# Interface edits in a minibinder against an Imm41 family immunity protein

The target was an Imm41 family immunity protein from *Paraburkholderia tropica*.

Target sequence: MTENMNPRVVIEQNCSWCEAFSETSFVSILHEDGLWQREQYWLLEWAVCNLISNAVEHADVCAPIFQIFSRTIGLICSHLDSNDLFEIKNLERDDVYAFRDRIQIVFEGFFLKRLPKNALFDELNPLLPKDGS

Starting binder sequence: MDRFERLREALREILGDRYGEFMEQFGHHLPIDADYIEYKARKLGKKLTDDETDDLIVKLFAAVSEEQKKGNISYDDFRKLLREVVEEAAKQ

In silico complex, binder last:
Amino acid sequence: MTENMNPRVVIEQNCSWCEAFSETSFVSILHEDGLWQREQYWLLEWAVCNLISNAVEHADVCAPIFQIFSRTIGLICSHLDSNDLFEIKNLERDDVYAFRDRIQIVFEGFFLKRLPKNALFDELNPLLPKDGS
Amino acid sequence: MDRFERLREALREILGDRYGEFMEQFGHHLPIDADYIEYKARKLGKKLTDDETDDLIVKLFAAVSEEQKKGNISYDDFRKLLREVVEEAAKQ
């Protein structure tokens, strides 16, 4: 269902530095509404993973990818900070920690040219091929 | 002085003793909120300068301060006030 999406466009839609920035993106909905929309997260992760094998050719998305990682981790930190009023309304605490660890693995993989293995995660991204397929 | 240092000084002036608390509760994301304010204004047909965006942030925090006098204000209330401030500015 994402076969029509360009991974670069998905990255740009999640980055507030980009003209394509969209209020319906994962980052926007998380920041504005405090909702971790799994479908939009899977799309973002799919985009990152598709760009990993061609990271050298995608130098112009390095800064946007970093911003998305930094802002998402920052919002998770805000959720976990008792002094900050931001709250991720639709995740249990264990899910928050699981996604924090997941995002670190996936986004570091972009810069390391390392595709993550599904075996590392409790939830499978339905937009990605299964391990060994 | 860089832009966000000037913005924080302006916020310190209007919030006084409450500055620290407001920054802990709402202020961790000022650069993101500045970007979002510019984005929302542009979608409504208004291009804001950095100074205009920062003036709206000051207005936002002044409104938040006034609302908090009536009782505790949630993050959702803060985001609603942000949208209202931007929408009003876009009408001018």
């Amino acid at each position: 269902m994402t076969e029509n999406m360009n991974p670069r466009v998905v990255i740009e839609q999640n980055c507030s530095w980009c003209e394509a920035f969209s209020e319906t993106s994962f980052v926007s909905i998380l920041h504005e509404d405090g909702l971790w929309q799994r479908e939009q997260y899977w799309l973002l992760e799919w985009a990152v993973c598709n760009l990993i094998s061609n990271a050298v050719e995608h130098a112009d998305v390095c800064a946007p990818i970093f911003q998305i990682f930094s802002r998402t981790i920052g919002l998770i930190c805000s959720h976990l900070d008792s002094n900050d009023l931001f709250e991720i309304k639709n995740l249990e605490r264990d899910d928050v920690y699981a996604f924090r660890d997941r995002i670190q693995i996936v986004f570091e993989g972009f810069f390391l040219k390392r595709l993550p293995k599904n075996a590392l995660f409790d939830e499978l991204n339905p937009l990605l091929p299964k391990d060994g397929s | 002085m860089d832009r966000f240092e000037r913005l924080r000084e302006a916020l310190r002036e209007i919030l006084g003793d409450r500055y620290g608390e407001f920054m802990e509760q709402f202020g961790h994301h000022l650069p993101i909120d500045a970007d979002y304010i510019e984005y929302k204004a542009r979608k409504l047909g208004k291009k804001l300068t950095d100074d205009e965006t920062d003036d709206l942030i000051v207005k936002l925090f002044a409104a938040v301060s006034e609302e908090q006098k009536k009782g505790n204000i949630s993050y959702d209330d803060f985001r609603k006030l942000l949208r209202e401030v931007v929408e009003e500015a876009a009408k001018q």

All structures and effects on binding described here were predicted by computation, and none was measured in a laboratory.

## The binder's loop and its flanking helices

The first trial, H29I, ranked about level with the starting design, which remained the incumbent. In the binder's loop, His29 had rested against target Gly74 and Leu75 and hydrogen-bonded to Ser78. Isoleucine, whose side chain cannot form that bond, only grazed the target. New contacts elsewhere, including one between binder Ile32 and target Leu75, may have offset the loss.

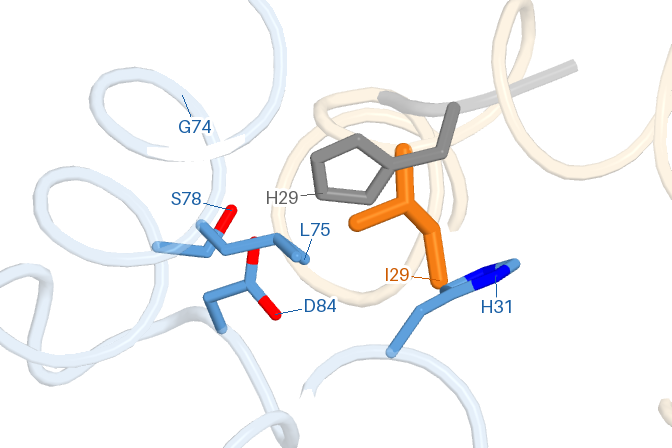
H29I beside target His31, Gly74, Leu75, Ser78 and Asp84, with the old side chain in gray, the new one in orange and target residues in blue. Only one of the repeated predictions is pictured each time, with dashes for its possible hydrogen bonds; the description keeps to bonds found in a majority of the models.

With D35Y, in helix 3, predicted affinity fell. Binder Asp35 had touched and hydrogen-bonded to target Ser16, whereas tyrosine lay against target Trp17. The bond from binder His29 to target Ser78 also disappeared, so the aromatic contact apparently did not repay the polar ones lost.

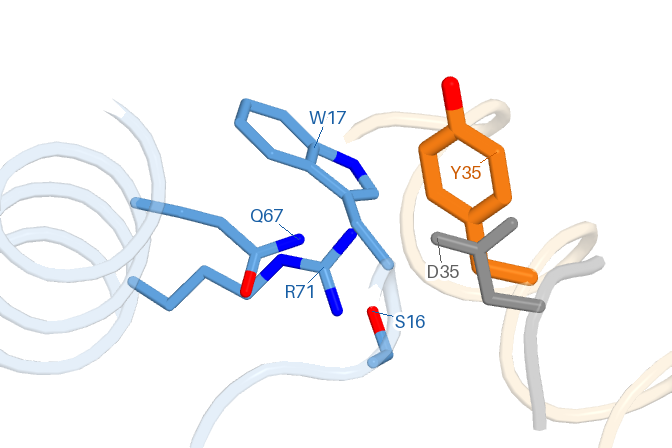
D35Y with target Ser16, Trp17, Gln67 and Arg71.

D35S, at the same position, also ranked lower. Serine still touched target Ser16 but made no hydrogen bond to it, and binder Gln25 and His29 lost their bonds to target Leu85 and Ser78, respectively. Since neither a large nor a small neutral residue matched aspartate, its carboxylate probably mattered.

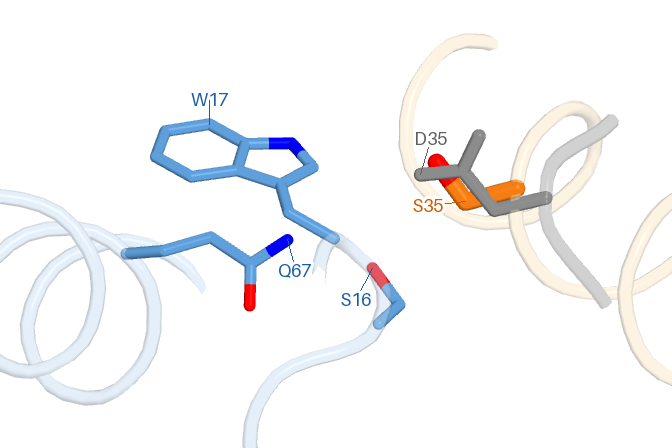
D35S with target Ser16, Trp17 and Gln67.

The helix 2 edit Q25N was predicted to bind worse. Binder Gln25 had both packed against target Leu85 and shared a main-chain hydrogen bond with it. Asparagine, one methylene shorter, kept only the packing. It is less suited to helices than glutamine and may have shifted the backbone.

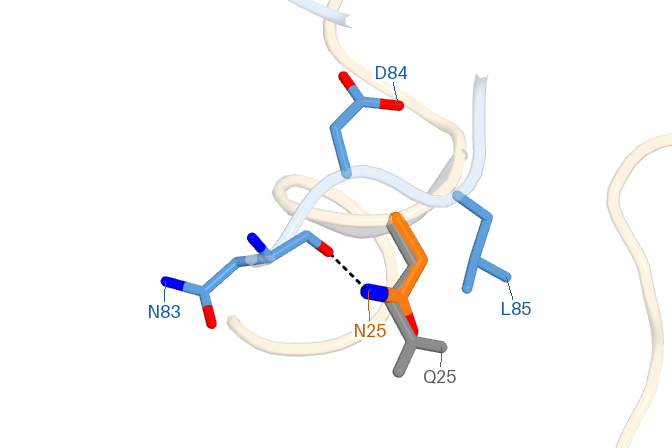
Q25N with target Asn83, Asp84 and Leu85.

Q25D ranked far lower than the incumbent. The binder could no longer be placed reliably on the target, leaving no new contacts to interpret. Aspartate may have combined the drawbacks of asparagine with repulsion from nearby target Asp84.

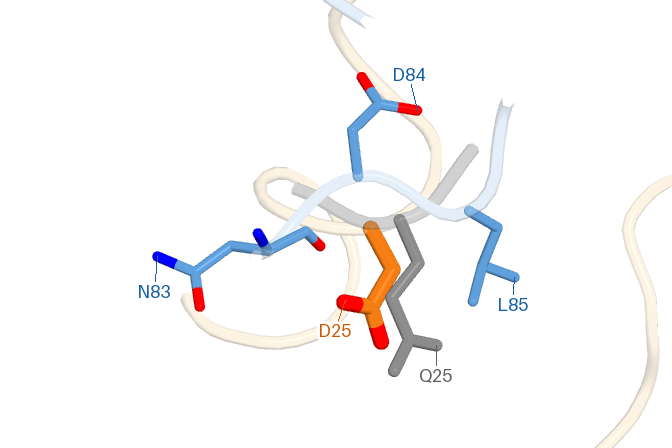
Q25D with target Asn83, Asp84 and Leu85.

With H28N, in the loop, predicted affinity rose, and this design became the incumbent. Binder His28 had simply leaned on target Asp84, while asparagine hydrogen-bonded to it. A compact amide is a plausible donor for that acidic residue. The bond may not be the whole explanation, however, because His28 had also formed one in the H29I and Q25N designs without a net gain.

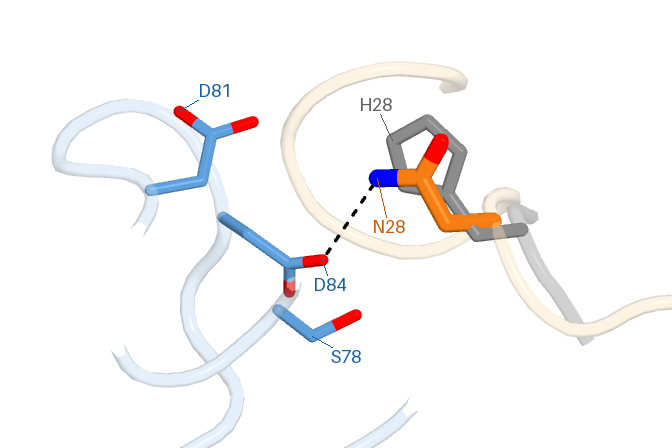
H28N with target Ser78, Asp81 and Asp84.

## Helix 3 near target Arg71 and Glu23

P31A left predicted affinity essentially unchanged and was not kept. Proline and alanine each made only glancing contact with target Arg71, which suggested that this binder position contributed little directly.

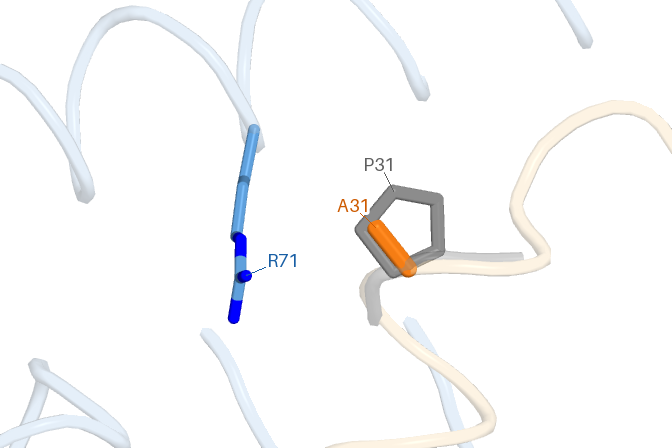
P31A with target Arg71.

Farther along the helix, K43L ranked far worse. Binder Lys43 had no consistent partner, and leucine settled against target Glu23. Meanwhile, binder His29 lost its contacts with target Gly74, Leu75 and Ser78. Replacing a positive charge with a hydrocarbon beside an acid may have weakened electrostatic attraction and shifted the binder enough to disturb the loop.

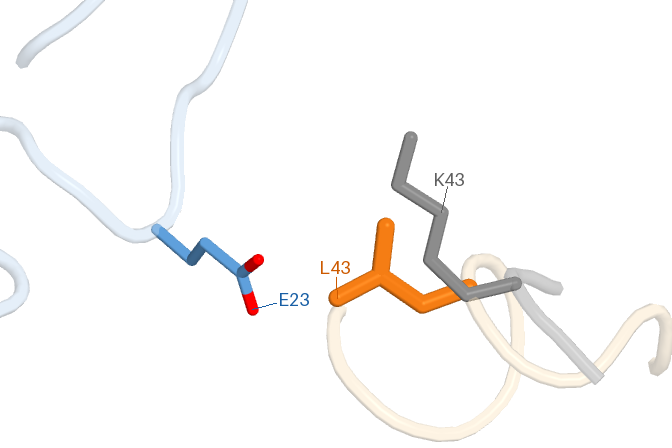
K43L with target Glu23.

## The target loop around Leu85

Q25N, now made on the incumbent carrying H28N, was predicted to bind far worse. Asparagine again preserved the packing against target Leu85 but lost the main-chain bond, and binder His29 parted from target Leu75. The recurrence supported the inference that glutamine helped hold the two backbones together.

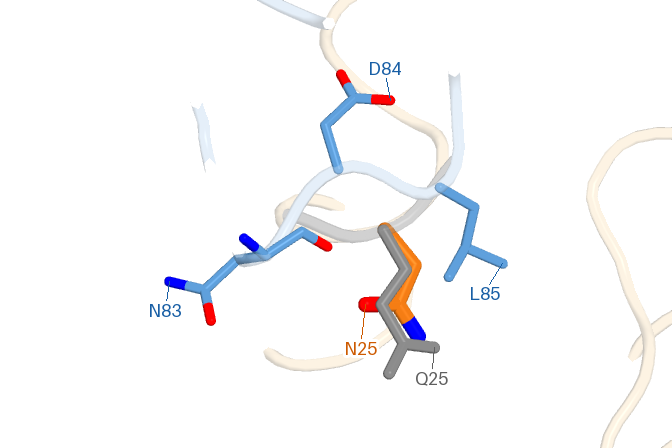
Q25N with target Asn83, Asp84 and Leu85.

Predicted affinity was lower with N28W. The hydrogen bond from binder Asn28 to target Asp84 vanished, and tryptophan found no lasting contact in its place. Neighboring binder His29 also came away from target Gly74 and Leu75, suggesting that the loop accommodated the bulky ring poorly.

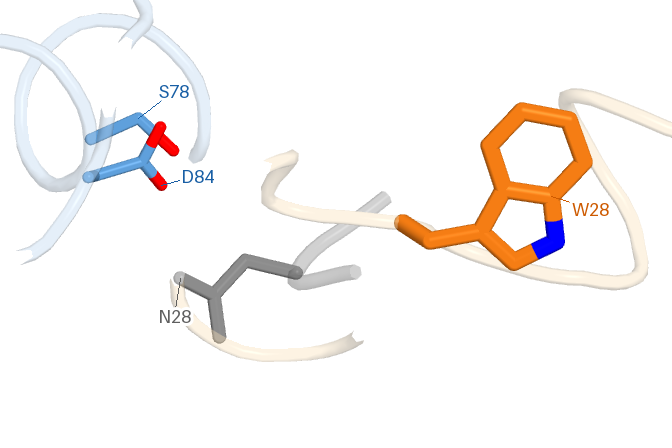
N28W with target Ser78 and Asp84.

In helix 5, Y75Q ranked far lower. Binder Tyr75 had packed against target Leu85 and Phe86. Glutamine retained Phe86 and bonded to the backbone of target Glu87, but gave up Leu85. Binder Glu24 and Gln25 also stopped packing against target Asn83 and Leu85, respectively. The ring thus seemed to support a cluster that a flexible polar side chain could not maintain.

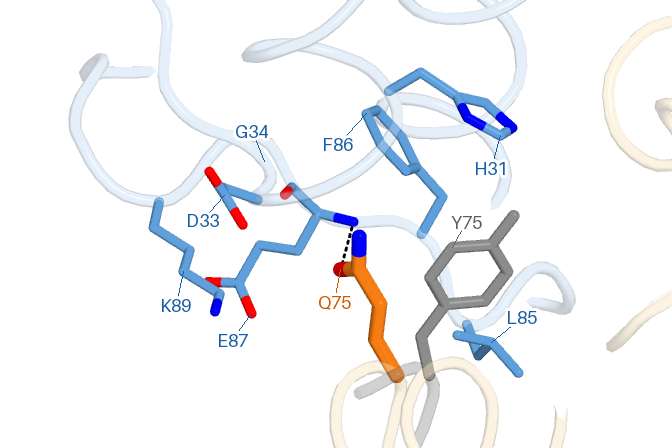
Y75Q with target residues including His31, Leu85, Phe86 and Glu87.

Y75H was predicted to bind worse than the incumbent, though by a smaller margin. Histidine kept the contacts with both target Leu85 and Phe86, consistent with a preference for a ring here. The contacts did not explain the remaining deficit, although a smaller, more polar ring might cover these hydrophobic residues less well.

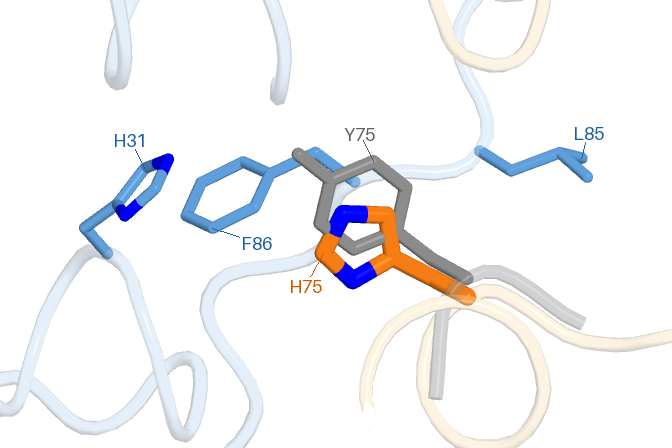
Y75H with target His31, Leu85 and Phe86.

## The target helix bearing His31 and Glu32

With R79E, also in helix 5, predicted affinity fell steeply. Binder Arg79 had lain against target His31 and formed a salt bridge with Glu32. Glutamate instead placed a negative charge beside that acid, most likely turning attraction into repulsion.

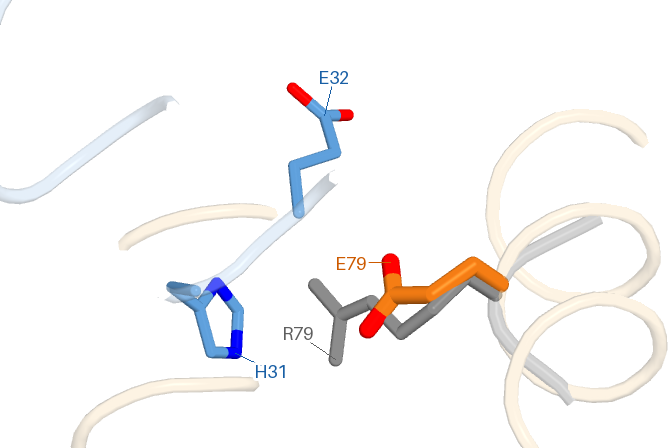
R79E with target His31 and Glu32.

The helix 3 edit I32S ranked higher and was carried forward alongside H28N. Binder Ile32 had packed against target His31 and Arg71. Serine kept the Arg71 contact and formed a hydrogen bond with His31. Both target residues are polar, so a small hydroxyl probably suited them better than a branched hydrocarbon.

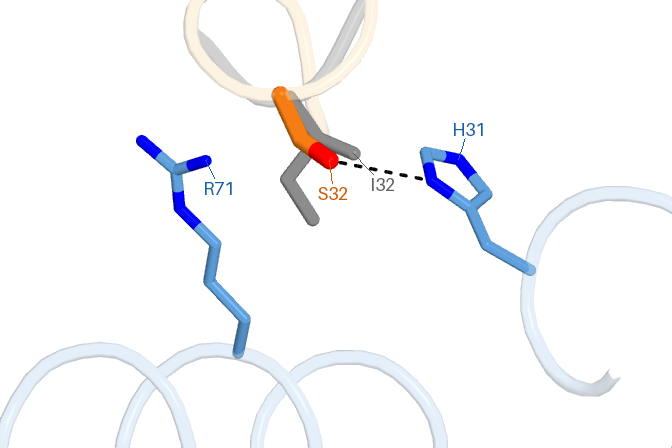
I32S with target His31 and Arg71.

R79F ranked worse than this new incumbent. Phenylalanine packed against target His31 and Glu32 but could not reproduce the salt bridge, and binder Glu24, Gln25 and His29 each lost some packing, although other contacts appeared. Together with R79E, this suggested that position 79 needed positive charge more than bulk.

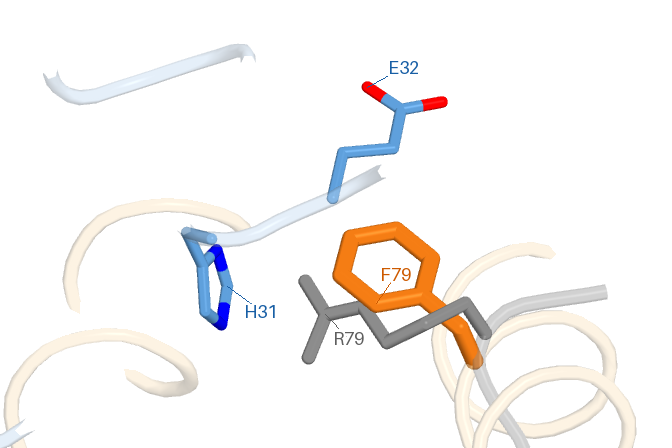
R79F with target His31 and Glu32.

For Y36F, in helix 3, predicted affinity was lower. Binder Tyr36 had only brushed target Phe21 and Glu32, whereas phenylalanine packed against both, as well as Ser28 and His31. However, binder Arg79 and Arg83 lost their salt bridges to target Glu32, which paired with binder Lys40 instead. Removing the hydroxyl apparently rearranged a charged network that was worth more than the added packing.

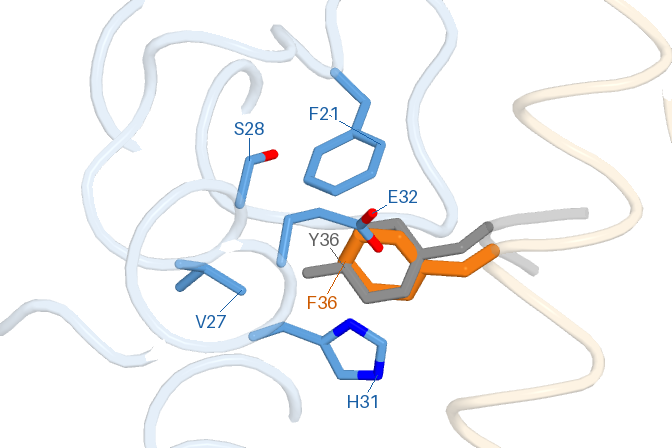
Y36F with target Phe21, Val27, Ser28, His31 and Glu32.

## The interface as a whole

The best design carried H28N+I32S. It ranked far higher than the starting design, and its interface was predicted with confidence.

Final binder sequence: MDRFERLREALREILGDRYGEFMEQFGNHLPSDADYIEYKARKLGKKLTDDETDDLIVKLFAAVSEEQKKGNISYDDFRKLLREVVEEAAKQ

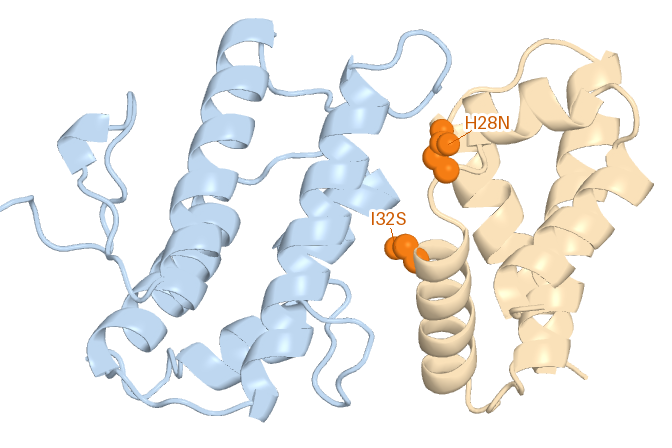
The final complex, with the target in pale blue, the binder in pale orange and the side chains changed by H28N+I32S as orange spheres.

The predictions favored compact hydrogen-bonding residues at two binder positions: asparagine at 28, facing target Asp84, and serine at 32, facing target His31. Around target Leu85 and Phe86, they favored glutamine at binder position 25, with its main-chain bond intact, and tyrosine at 75. Aspartate was preferred at binder position 35, where in the final design it bonded to target Ser16 and formed a salt bridge with Arg71. Arginine was preferred at 79, where it joined binder Arg83 in pairing with target Glu32. Binder Phe26, Asp33, Tyr39 and Asp76 also contacted the target but, like Glu24 and Arg83, were never varied, while positions 29 and 31 each tolerated the one replacement tried.

The predictions disfavored shortening binder Gln25, placing large aromatic residues at 28 or 35, and removing the ring at 75 or the positive charge at 79. They also favored retaining binder Tyr36 and Lys43, despite their sparse contacts. More hydrophobic replacements there gained local packing, but lost polar bonds elsewhere and lowered predicted affinity.